Changing a nanobody against a peptidoglycan DD-metalloendopeptidase

The target is a peptidoglycan DD-metalloendopeptidase family protein from Bacteroidota, possibly a single domain of it.

Target sequence: MDLSFTQVLVDLASLGRINVLDLSIDPADYLHIDLSRSIAERISYDLSKPDECEAYITSELIRLGRNVACGGYLEERLIYRSQLFVEEGEKVRSIHLGMDFWCKAGTPVYVPVEGVLHGFKDNNDPGNYGPTIILAHSTQDITWYSLYGHLSRGSLKNLEIGQYMPAGSILGKIGTKEENGEYAPHLHFQLIQDLQGMIADYPGVCALKDLEFYQMNCPDPNLLLQI

Starting nanobody, numbered sequentially along the chain: QVQLVESGGGLVQAGGSLRLSCTASGRTSDIISTAWFRQAPGKERDRVSAITASSKLTWYHDSVKGRFTISRDNAKNTVYLQMNSLKPEDTAVYYCAALKINSFSGRLAFSYWGQGTQVTVSS

This is the structural model for those sequences.
């Protein structure tokens, strides 16, 4: 029977809880936050500016008594309208391809599904991922990848390409603003079917015209996490 | 609509074996996985084991690994739980449950439950 990437993700999730943060965090304690363009037009914070985006997220966490904000899959975001995200031909890469988790720097990140270390790099250009890890997974003969961006620099120490990564082991820690590409502390978690030959990087945003491909190649991480 | 019927429970001596069956009827094509849960008196209901309908992936709670084996027969729409080396601590009502996906939201939920079958392991 031929299985799709989406079916594999759903099957894995159907067997028990899968997590990238501490398993003790109650699923109800995750605050699903909307950073879309439409919300940005209705609030006083300027979500195109990283510091104001962080302040907004922090204020919502405090207001609602939560410790982790998450969300953002296929979200069009104003923070991505800088020159760093403009493709040749002036297309704006503004649609987010992963799921973000905002919590304190130093928060541990866990391996959600067993795999092997495929690649890692400090992608330290402004606005990029900063320290990044990519794991390769094989489930029912389907190869797929998971990407973990905005980690601490320490998370890249003592890694060896090809090393086995058990589910539930600590992969790394969320980085500070100074090391993560100048973002509020958060994890960028993304699922990828075809890395297209890349090793330690993959697009985390796309232009609207490319959405059909990237939506299929990078499905909703919440199919796996179910939070 | 899906109906689940458990069978195979009973009284057994410690160290013995039982095989539970969960037979599904109705519209079974939407089932993503089937799980066995158990609930001892005064305890929470806990997931014991699970098996996917398509990919044959399995999961076991640590307390039963190496002693319990989950399997299925798709022709009979039946999921089995082979329970070996039973201990008094395994005494509980065992329920099977079917997990379905909401195709719009992608959320998974246990939508159908059996009535339960008693397993009693005497010392």
């Amino acid at each position: 029977m031929d299985l799709s990437f989406t079916q594999v993700l759903v099957d894995l999730a159907s067997l028990g809880r899968i997590n990238v943060l501490d398993l003790s965090i109650d699923p109800a304690d995750y605050l699903h936050i909307d950073l879309s363009r439409s919300i940005a037009e209705r609030i006083s914070y300027d979500l195109s500016k990283p510091d104001e985006c962080e302040a907004y997220i922090t204020s919502e966490l405090i207001r609602l008594g939560r410790n982790v904000a998450c969300g953002g899959y296929l979200e069009e975001r104003l923070i991505y309208r800088s020159q760093l995200f403009v493709e040749e031909g002036e297309k704006v890469r503004s649609i987010h391809l992963g799921m973000d988790f905002w919590c304190k720097a130093g928060t541990p990140v866990y391996v959600p599904v067993e795999g092997v270390l495929h690649g890692f790099k400090d992608n330290n250009d402004p606005g990029n991922y900063g320290p990044t890890i990519i794991l390769a997974h094989s489930t029912q003969d389907i190869t797929w990848y998971s990407l973990y961006g905005h980690l601490s620099r320490g998370s890249l120490k003592n890694l060896e390409i090809g090393q086995y990564m058990p589910a539930g082991s600590i992969l790394g820690k969320i980085g500070t603003k100074e090391e993560n590409g100048e973002y509020a502390p958060h994890l960028h978690f993304q699922l990828i079917q075809d890395l297209q030959g890349m090793i330690a990087d993959y697009p985390g945003v796309c232009a609207l015209k490319d959405l059909e491909f990237y939506q299929m190649n990078c499905p909703d991480p919440n199919l796996l996490l179910q939070i | 609509q899906v109906q689940l019927v458990e069978s195979g429970g009973g009284l057994v001596q410690a160290g013995g074996s039982l095989r539970l069956s969960c037979t599904a009827s109705g519209r079974t094509s939407d089932i993503i996985s089937t799980a066995w849960f158990r609930q001892a008196p005064g305890k929470e209901r806990d997931r014991v084991s699970a098996i996917t309908a398509s990919s044959k992936l399995t999961w076991y709670h640590d307390s039963v690994k190496g002693r319990f084996t989950i399997s299925r027969d798709n022709a009979k729409n039946t999921v089995y739980l082979q329970m070996n080396s039973l201990k008094p601590e395994d005494t509980a009502v065992y329920y099977c449950a079917a997990l379905k996906i909401n195709s719009f939201s992608g959320r998974l939920a246990f939508s159908y439950w059996g009535q339960g079958t008693q397993v009693t392991v005497s010392s």

All structures and binding outcomes here are computed predictions, and none has been measured in an experiment.

Is the mutant carrying R107L and L108N predicted to be a poorer binder than the starting design, our first incumbent? Yes, far poorer. In the incumbent's CDR3 loop, Arg107 hydrogen-bonds to the backbone of the target's Gln226 and Ile227, while Leu108 rests against target residues Ala13, Ser14 and Gln226. Leucine has no side-chain hydrogen-bond donor to replace arginine's, and asparagine puts a polar amide where hydrocarbon sat. Either loss could explain why the mutant has no reliable modelled position on the target.

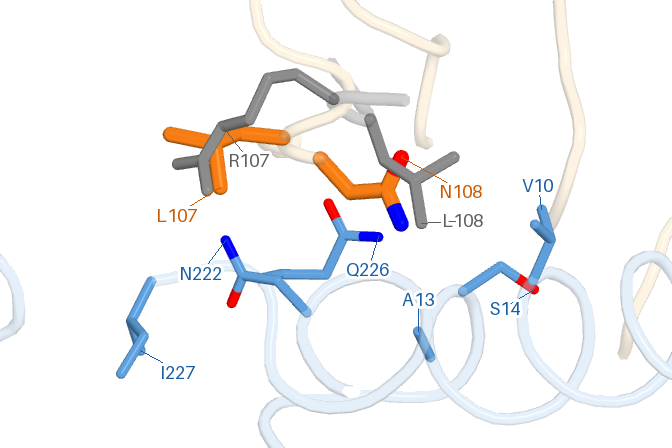
R107L and L108N near target residues Val10, Ala13, Ser14, Gln226 and Ile227, with old side chains gray, new ones orange and the target's residues blue. The close-ups each come from a single predicted structure, whose polar contacts are dashed; the description keeps to bonds found in a majority of the models.

Are G106D and R107Q together harmful or helpful to the modelled complex? Very harmful, leaving no dependable binding arrangement. The incumbent's Gly106 makes a backbone hydrogen bond to the target's Gln226. Aspartate adds negative charge near the end of the target chain, while glutamine lacks the reach and positive charge of Arg107. Both plausibly unsettle this end of the interface, but their effects cannot be separated.

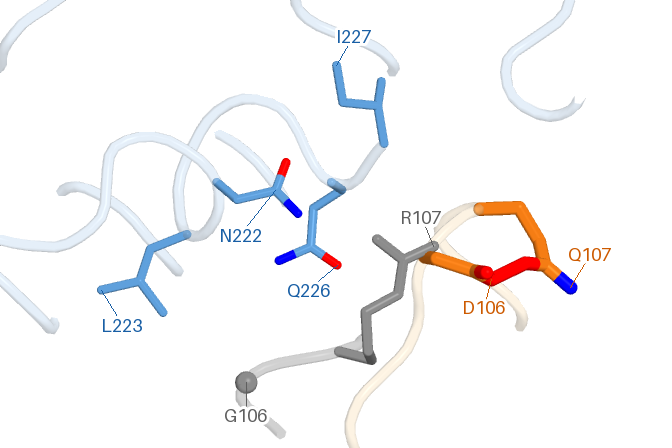
G106D and R107Q, laid onto the incumbent's pose, near target residues Asn222, Leu223, Gln226 and Ile227.

Suppose you are deciding whether to order the S55E mutant: should you expect it to bind better or worse than the incumbent? Much worse. Ser55, in the binder's CDR2, hydrogen-bonds to the target's Asp11 and, through its backbone, to Gln140. Glutamate replaces a small hydroxyl donor with a longer, negatively charged group beside an aspartate. Repulsion and crowding are likely reasons why no convincing complex emerges.

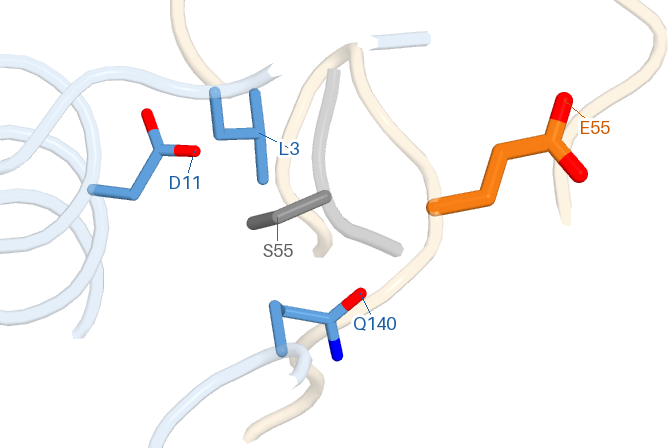
S55E, laid onto the incumbent's pose, near target residues Leu3, Asp11 and Gln140.

Is the L57E mutant predicted to be a poorer binder than the incumbent? Yes, by a wide margin, and its placement is uncertain. Leu57 of CDR2 nestles among the target's Leu12, Leu15, Thr139 and Gln140. Burying a carboxylate there would mean stripping away its water with no positive partner to compensate, so this partly greasy patch seems to need a nonpolar side chain.

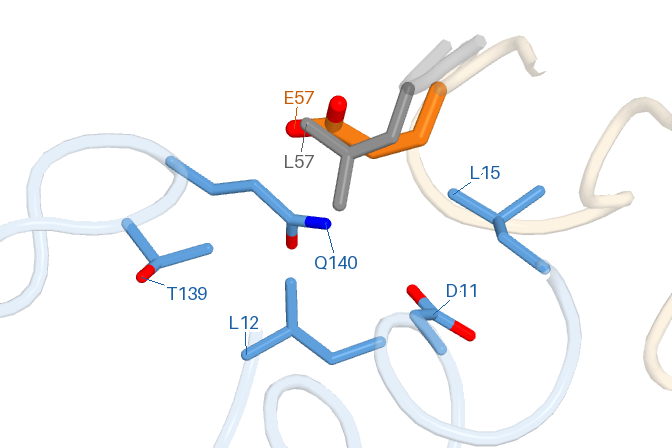
L57E near target residues Asp11, Leu12, Leu15, Thr139 and Gln140.

Is L57D harmful or helpful to the predicted complex? Severely harmful, again with no trustworthy arrangement. Aspartate branches much as leucine does, yet it fares as badly as glutamate. This suggests that the trouble lies in offering a charge to the target's Leu12 and Leu15, whatever the length of the side chain.

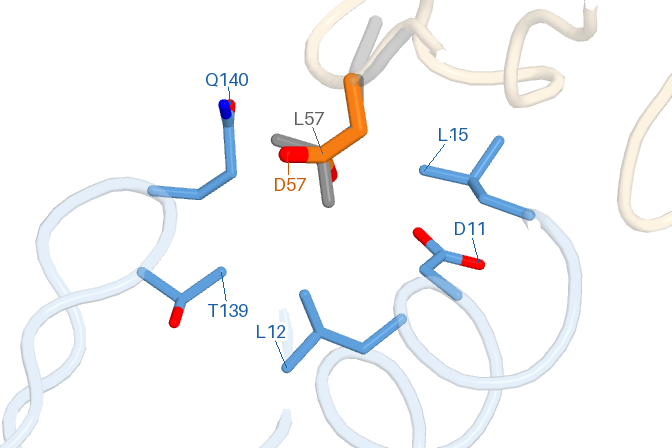
L57D, laid onto the incumbent's pose, near target residues Asp11, Leu12, Leu15, Thr139 and Gln140.

Would a mutant combining A50K, L57H, L99V and G106K be expected to bind better or worse than the incumbent? Far worse. The binder's Ala50 only grazes the target's Leu15, so lysine brings bulk and charge toward a nonpolar residue. Histidine makes position 57 more polar, valine shortens the CDR3 side chain that touches the target's Ser14, and another lysine replaces the glycine beside its Gln226. With no credible complex to inspect, no single change can be blamed.

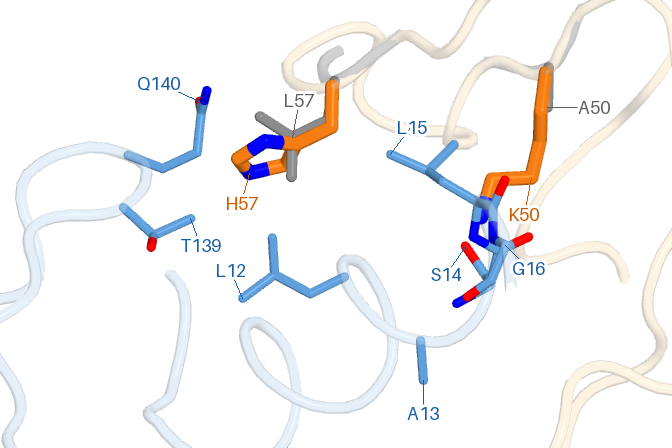
L57H and A50K, laid onto the incumbent's pose, near target residues Leu12, Leu15, Thr139 and Gln140.

Is the mutant with I32V, A50L, W59H and L108W a poorer predicted binder than the incumbent? Yes, much poorer, and it cannot be placed with confidence. Ile32, in CDR1, lies against the target's Val10 and Ser14, and valine trims it. Beside the target's Leu15, position 50 grows while Trp59 gives way to a smaller, more polar ring. Tryptophan at 108 may also be too large for the space by the target's Ala13 and Ser14, though these explanations remain entangled.

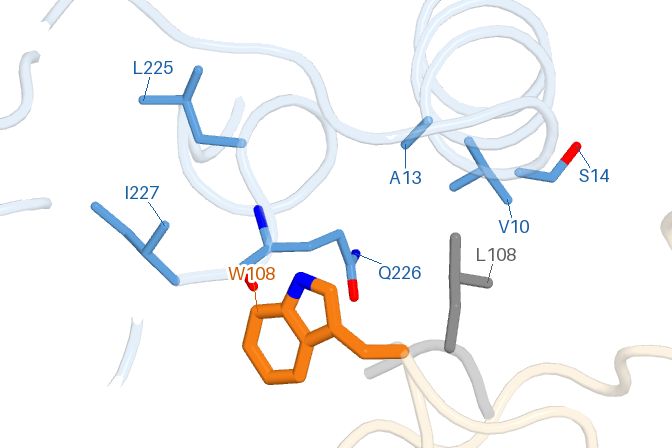
L108W, laid onto the incumbent's pose, near target residues Val10, Ala13, Ser14 and Gln226.

Are A50V and S55G harmful or helpful to the modelled complex? Harmful. Val50 makes fuller contact with the target's Leu15 than alanine does, and the binder's Leu57 now touches Asp11. But Gly55 keeps no steady hold on the target, giving up serine's hydrogen bonds to Asp11 and Gln140. The binder's Ile101 also leaves Val10, and its Gly106 loses the bond to Gln226. The added packing apparently cannot pay for these losses.

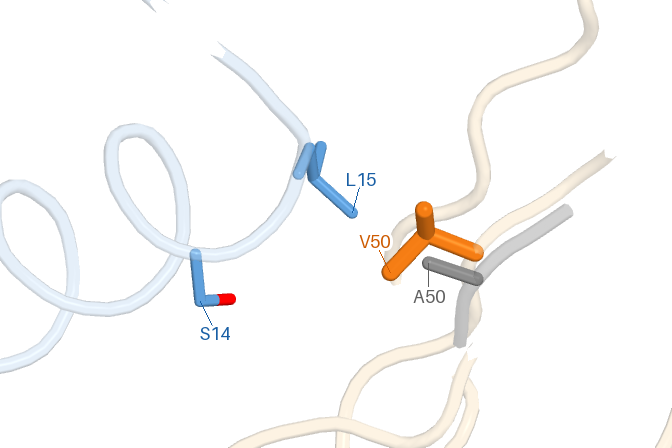
A50V beside target residues Ser14 and Leu15.

If you ordered the mutant with S33H and S55E, should you expect better or worse binding than the incumbent's? Far worse, with no settled position on the target. Ser33 of CDR1 hydrogen-bonds to the backbone of the target's Ser14, a close approach that a histidine ring might obstruct. However, S55E is already very damaging alone in the predictions, so we learn little about histidine.

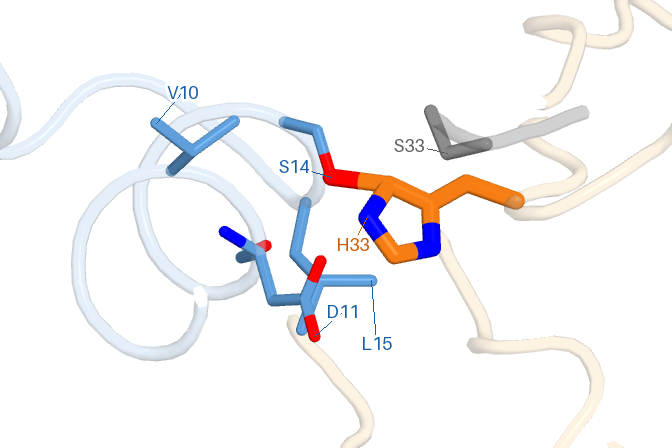
S33H near target residues Val10, Asp11, Ser14 and Leu15.

Is the mutant with S55T and G106L predicted to be a poorer binder than the incumbent? No, it is a better one, and it becomes the incumbent. Threonine keeps a hydroxyl and adds a methyl group: Thr55 retains the hydrogen bonds to the target's Asp11 and Gln140, adds a backbone bond to Asp11, and reaches Leu3. Leu106 preserves the backbone bond to the target's Gln226 while covering Leu223. Elsewhere, the binder's Ser33 gains a further hydrogen bond to Ser14, and its Ser54 meets Gln7. Both changes add nonpolar contact without sacrificing polar bonds, so either may account for the gain.

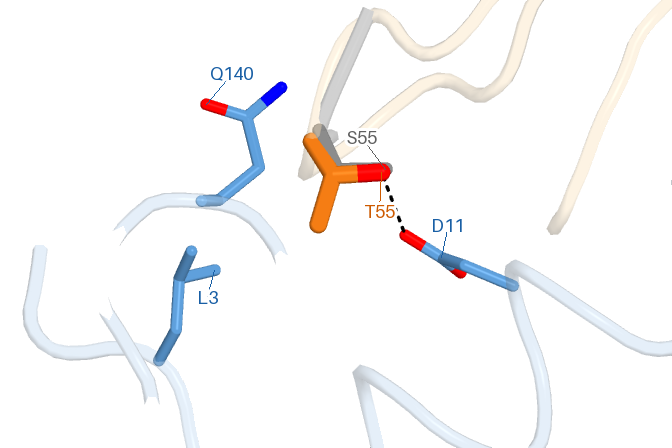
S55T among target residues Leu3, Asp11 and Gln140.

Are I32V, A53L, I101L and F110I harmful or helpful to the predicted complex? Helpful, and all four are carried forward. Val32 keeps isoleucine's contacts with the target's Val10 and Ser14 and also touches Asp11, while Leu101 in CDR3 sits against Val10 as Ile101 does. Positions 53 and 110 have no lasting target contact before or after. Such similar contacts do not explain the improvement. I32V also belongs to an earlier mutant that fares badly, a reminder that a group's outcome is no verdict on each member.

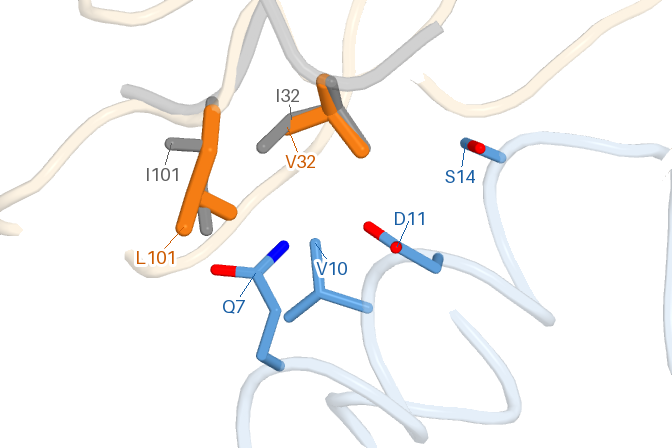
I32V and I101L near target residues Gln7, Val10, Asp11 and Ser14.

Would a mutant with S54E and L108F be expected to bind better or worse than the new incumbent? Worse. Glu54 in CDR2 still touches the target's Gln7, and Phe108 keeps leucine's contacts with Val10, Ala13, Ser14 and Gln226. The binder's Leu57 picks up Asp11, but its Val32 loses Val10 and its Ser33 loses a hydrogen bond to Ser14. The larger ring may nudge CDR1 aside, or the glutamate may be repelled by the target's Asp11.

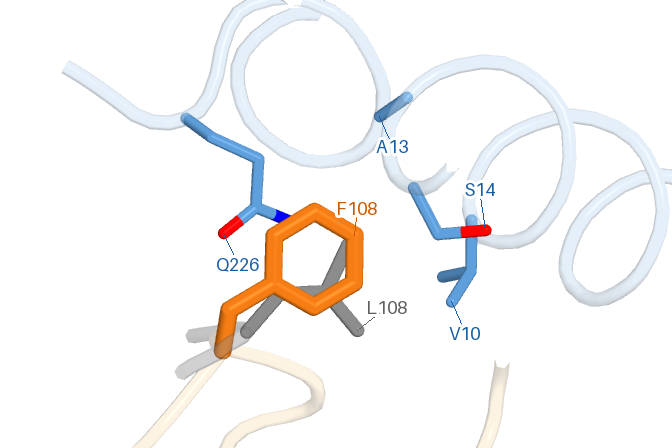
L108F beside target residues Val10, Ala13, Ser14 and Gln226.

Is the S54R mutant a poorer predicted binder than the incumbent? No, it is better, and it takes over. Where serine only touches the target's Gln7, arginine also lies along Leu3 and forms a salt bridge with Asp11. Neighbouring contacts shift: the binder's Ser33 presses against Ser14 and its framework Arg47 against Gly16, while Arg47 and Thr55 lose hydrogen bonds and Leu57 leaves Leu15. This lone change earns the credit, probably because a long, positive side chain suits both the leucine and the aspartate.

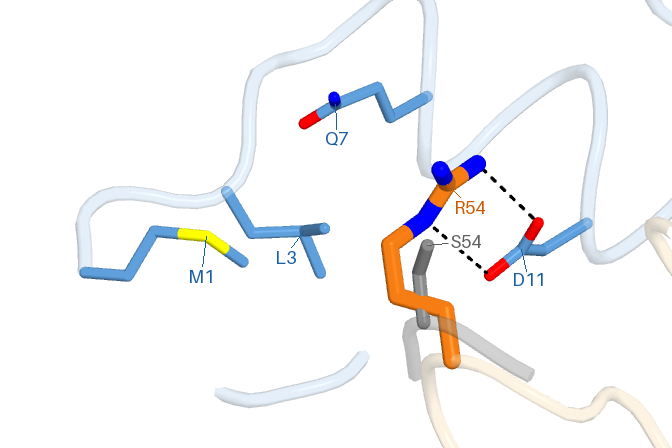
S54R near target residues Met1, Leu3, Gln7 and Asp11.

Is T52Q harmful or helpful to the modelled complex? Harmful. Thr52 in CDR2 fits against the target's Asp11 and Leu15. Glutamine gains a hydrogen bond to Asp11 but gives up Leu15, while the binder's Val32 and Ser33 loosen their hold on Ser14 and its Arg54 slips off Leu3. The longer side chain seems to disturb a close fit that is worth more than the new bond.

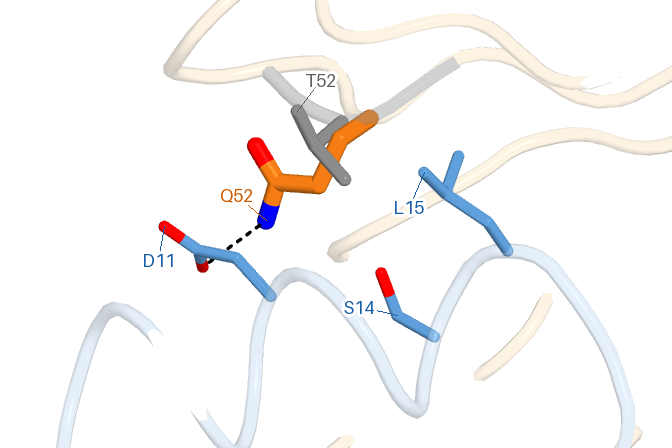
T52Q near target residues Asp11, Ser14 and Leu15.

Before ordering a mutant with R54I, W59V, L101R and L106A, should you expect better or worse binding than the incumbent's? Much worse. Ile54 keeps the target's Gln7 but forfeits Leu3 and the Asp11 salt bridge. Val59 still reaches Leu15, although the binder's Ala50 no longer does. Arg101 merely brushes the target's Val10 and Leu223, and Ala106 loses both Leu223 and the backbone bond to Gln226. New contacts from the binder's Arg47 and Thr55 evidently do not offset a weakening spread across CDR2 and CDR3.

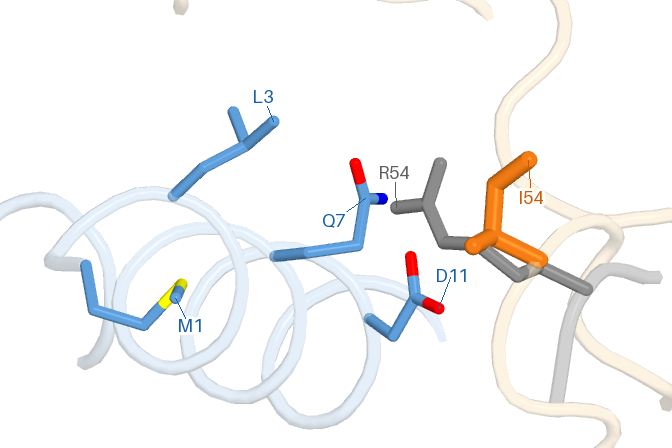
R54I near target residues Met1, Leu3, Gln7 and Asp11.

The best design overall therefore carries I32V, A53L, S54R, S55T, I101L, G106L and F110I. It is predicted to bind far better than the start, with a confidently modelled interface.

Final sequence: QVQLVESGGGLVQAGGSLRLSCTASGRTSDIVSTAWFRQAPGKERDRVSAITLRTKLTWYHDSVKGRFTISRDNAKNTVYLQMNSLKPEDTAVYYCAALKLNSFSLRLAISYWGQGTQVTVSS

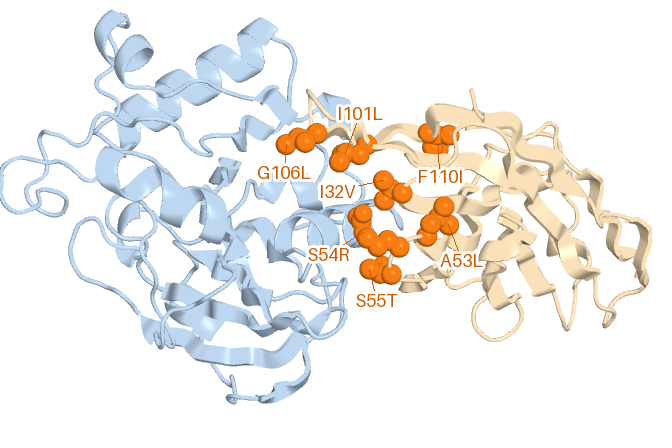
The whole final complex, with the target pale blue, the binder pale orange and side chains that differ from the start shown as orange spheres.

The predictions favor a binder that covers the target's helix from Gln7 to Ser14, with neighbouring Leu3, Leu15 and Gln140, and also holds Leu223, Gln226 and Ile227. Around the target's Asp11, they favor arginine at binder position 54, a small hydroxyl side chain at 55 and compact threonine at 52. Leucine at 57 has strong support from single changes. With less direct evidence, they favor aliphatic side chains at 32, 99, 101, 106 and 108, alanine and tryptophan at 50 and 59 against the target's Leu15, Ser33 bonding to its Ser14, and Arg107 bonding to its terminal backbone.

The clearest things to avoid are acidic residues at 55 or 57 and glutamine at 52. Mutants with an acid at 54, an aromatic ring at 108 or a replacement for Arg107 also fare worse in the predictions, though always alongside other changes.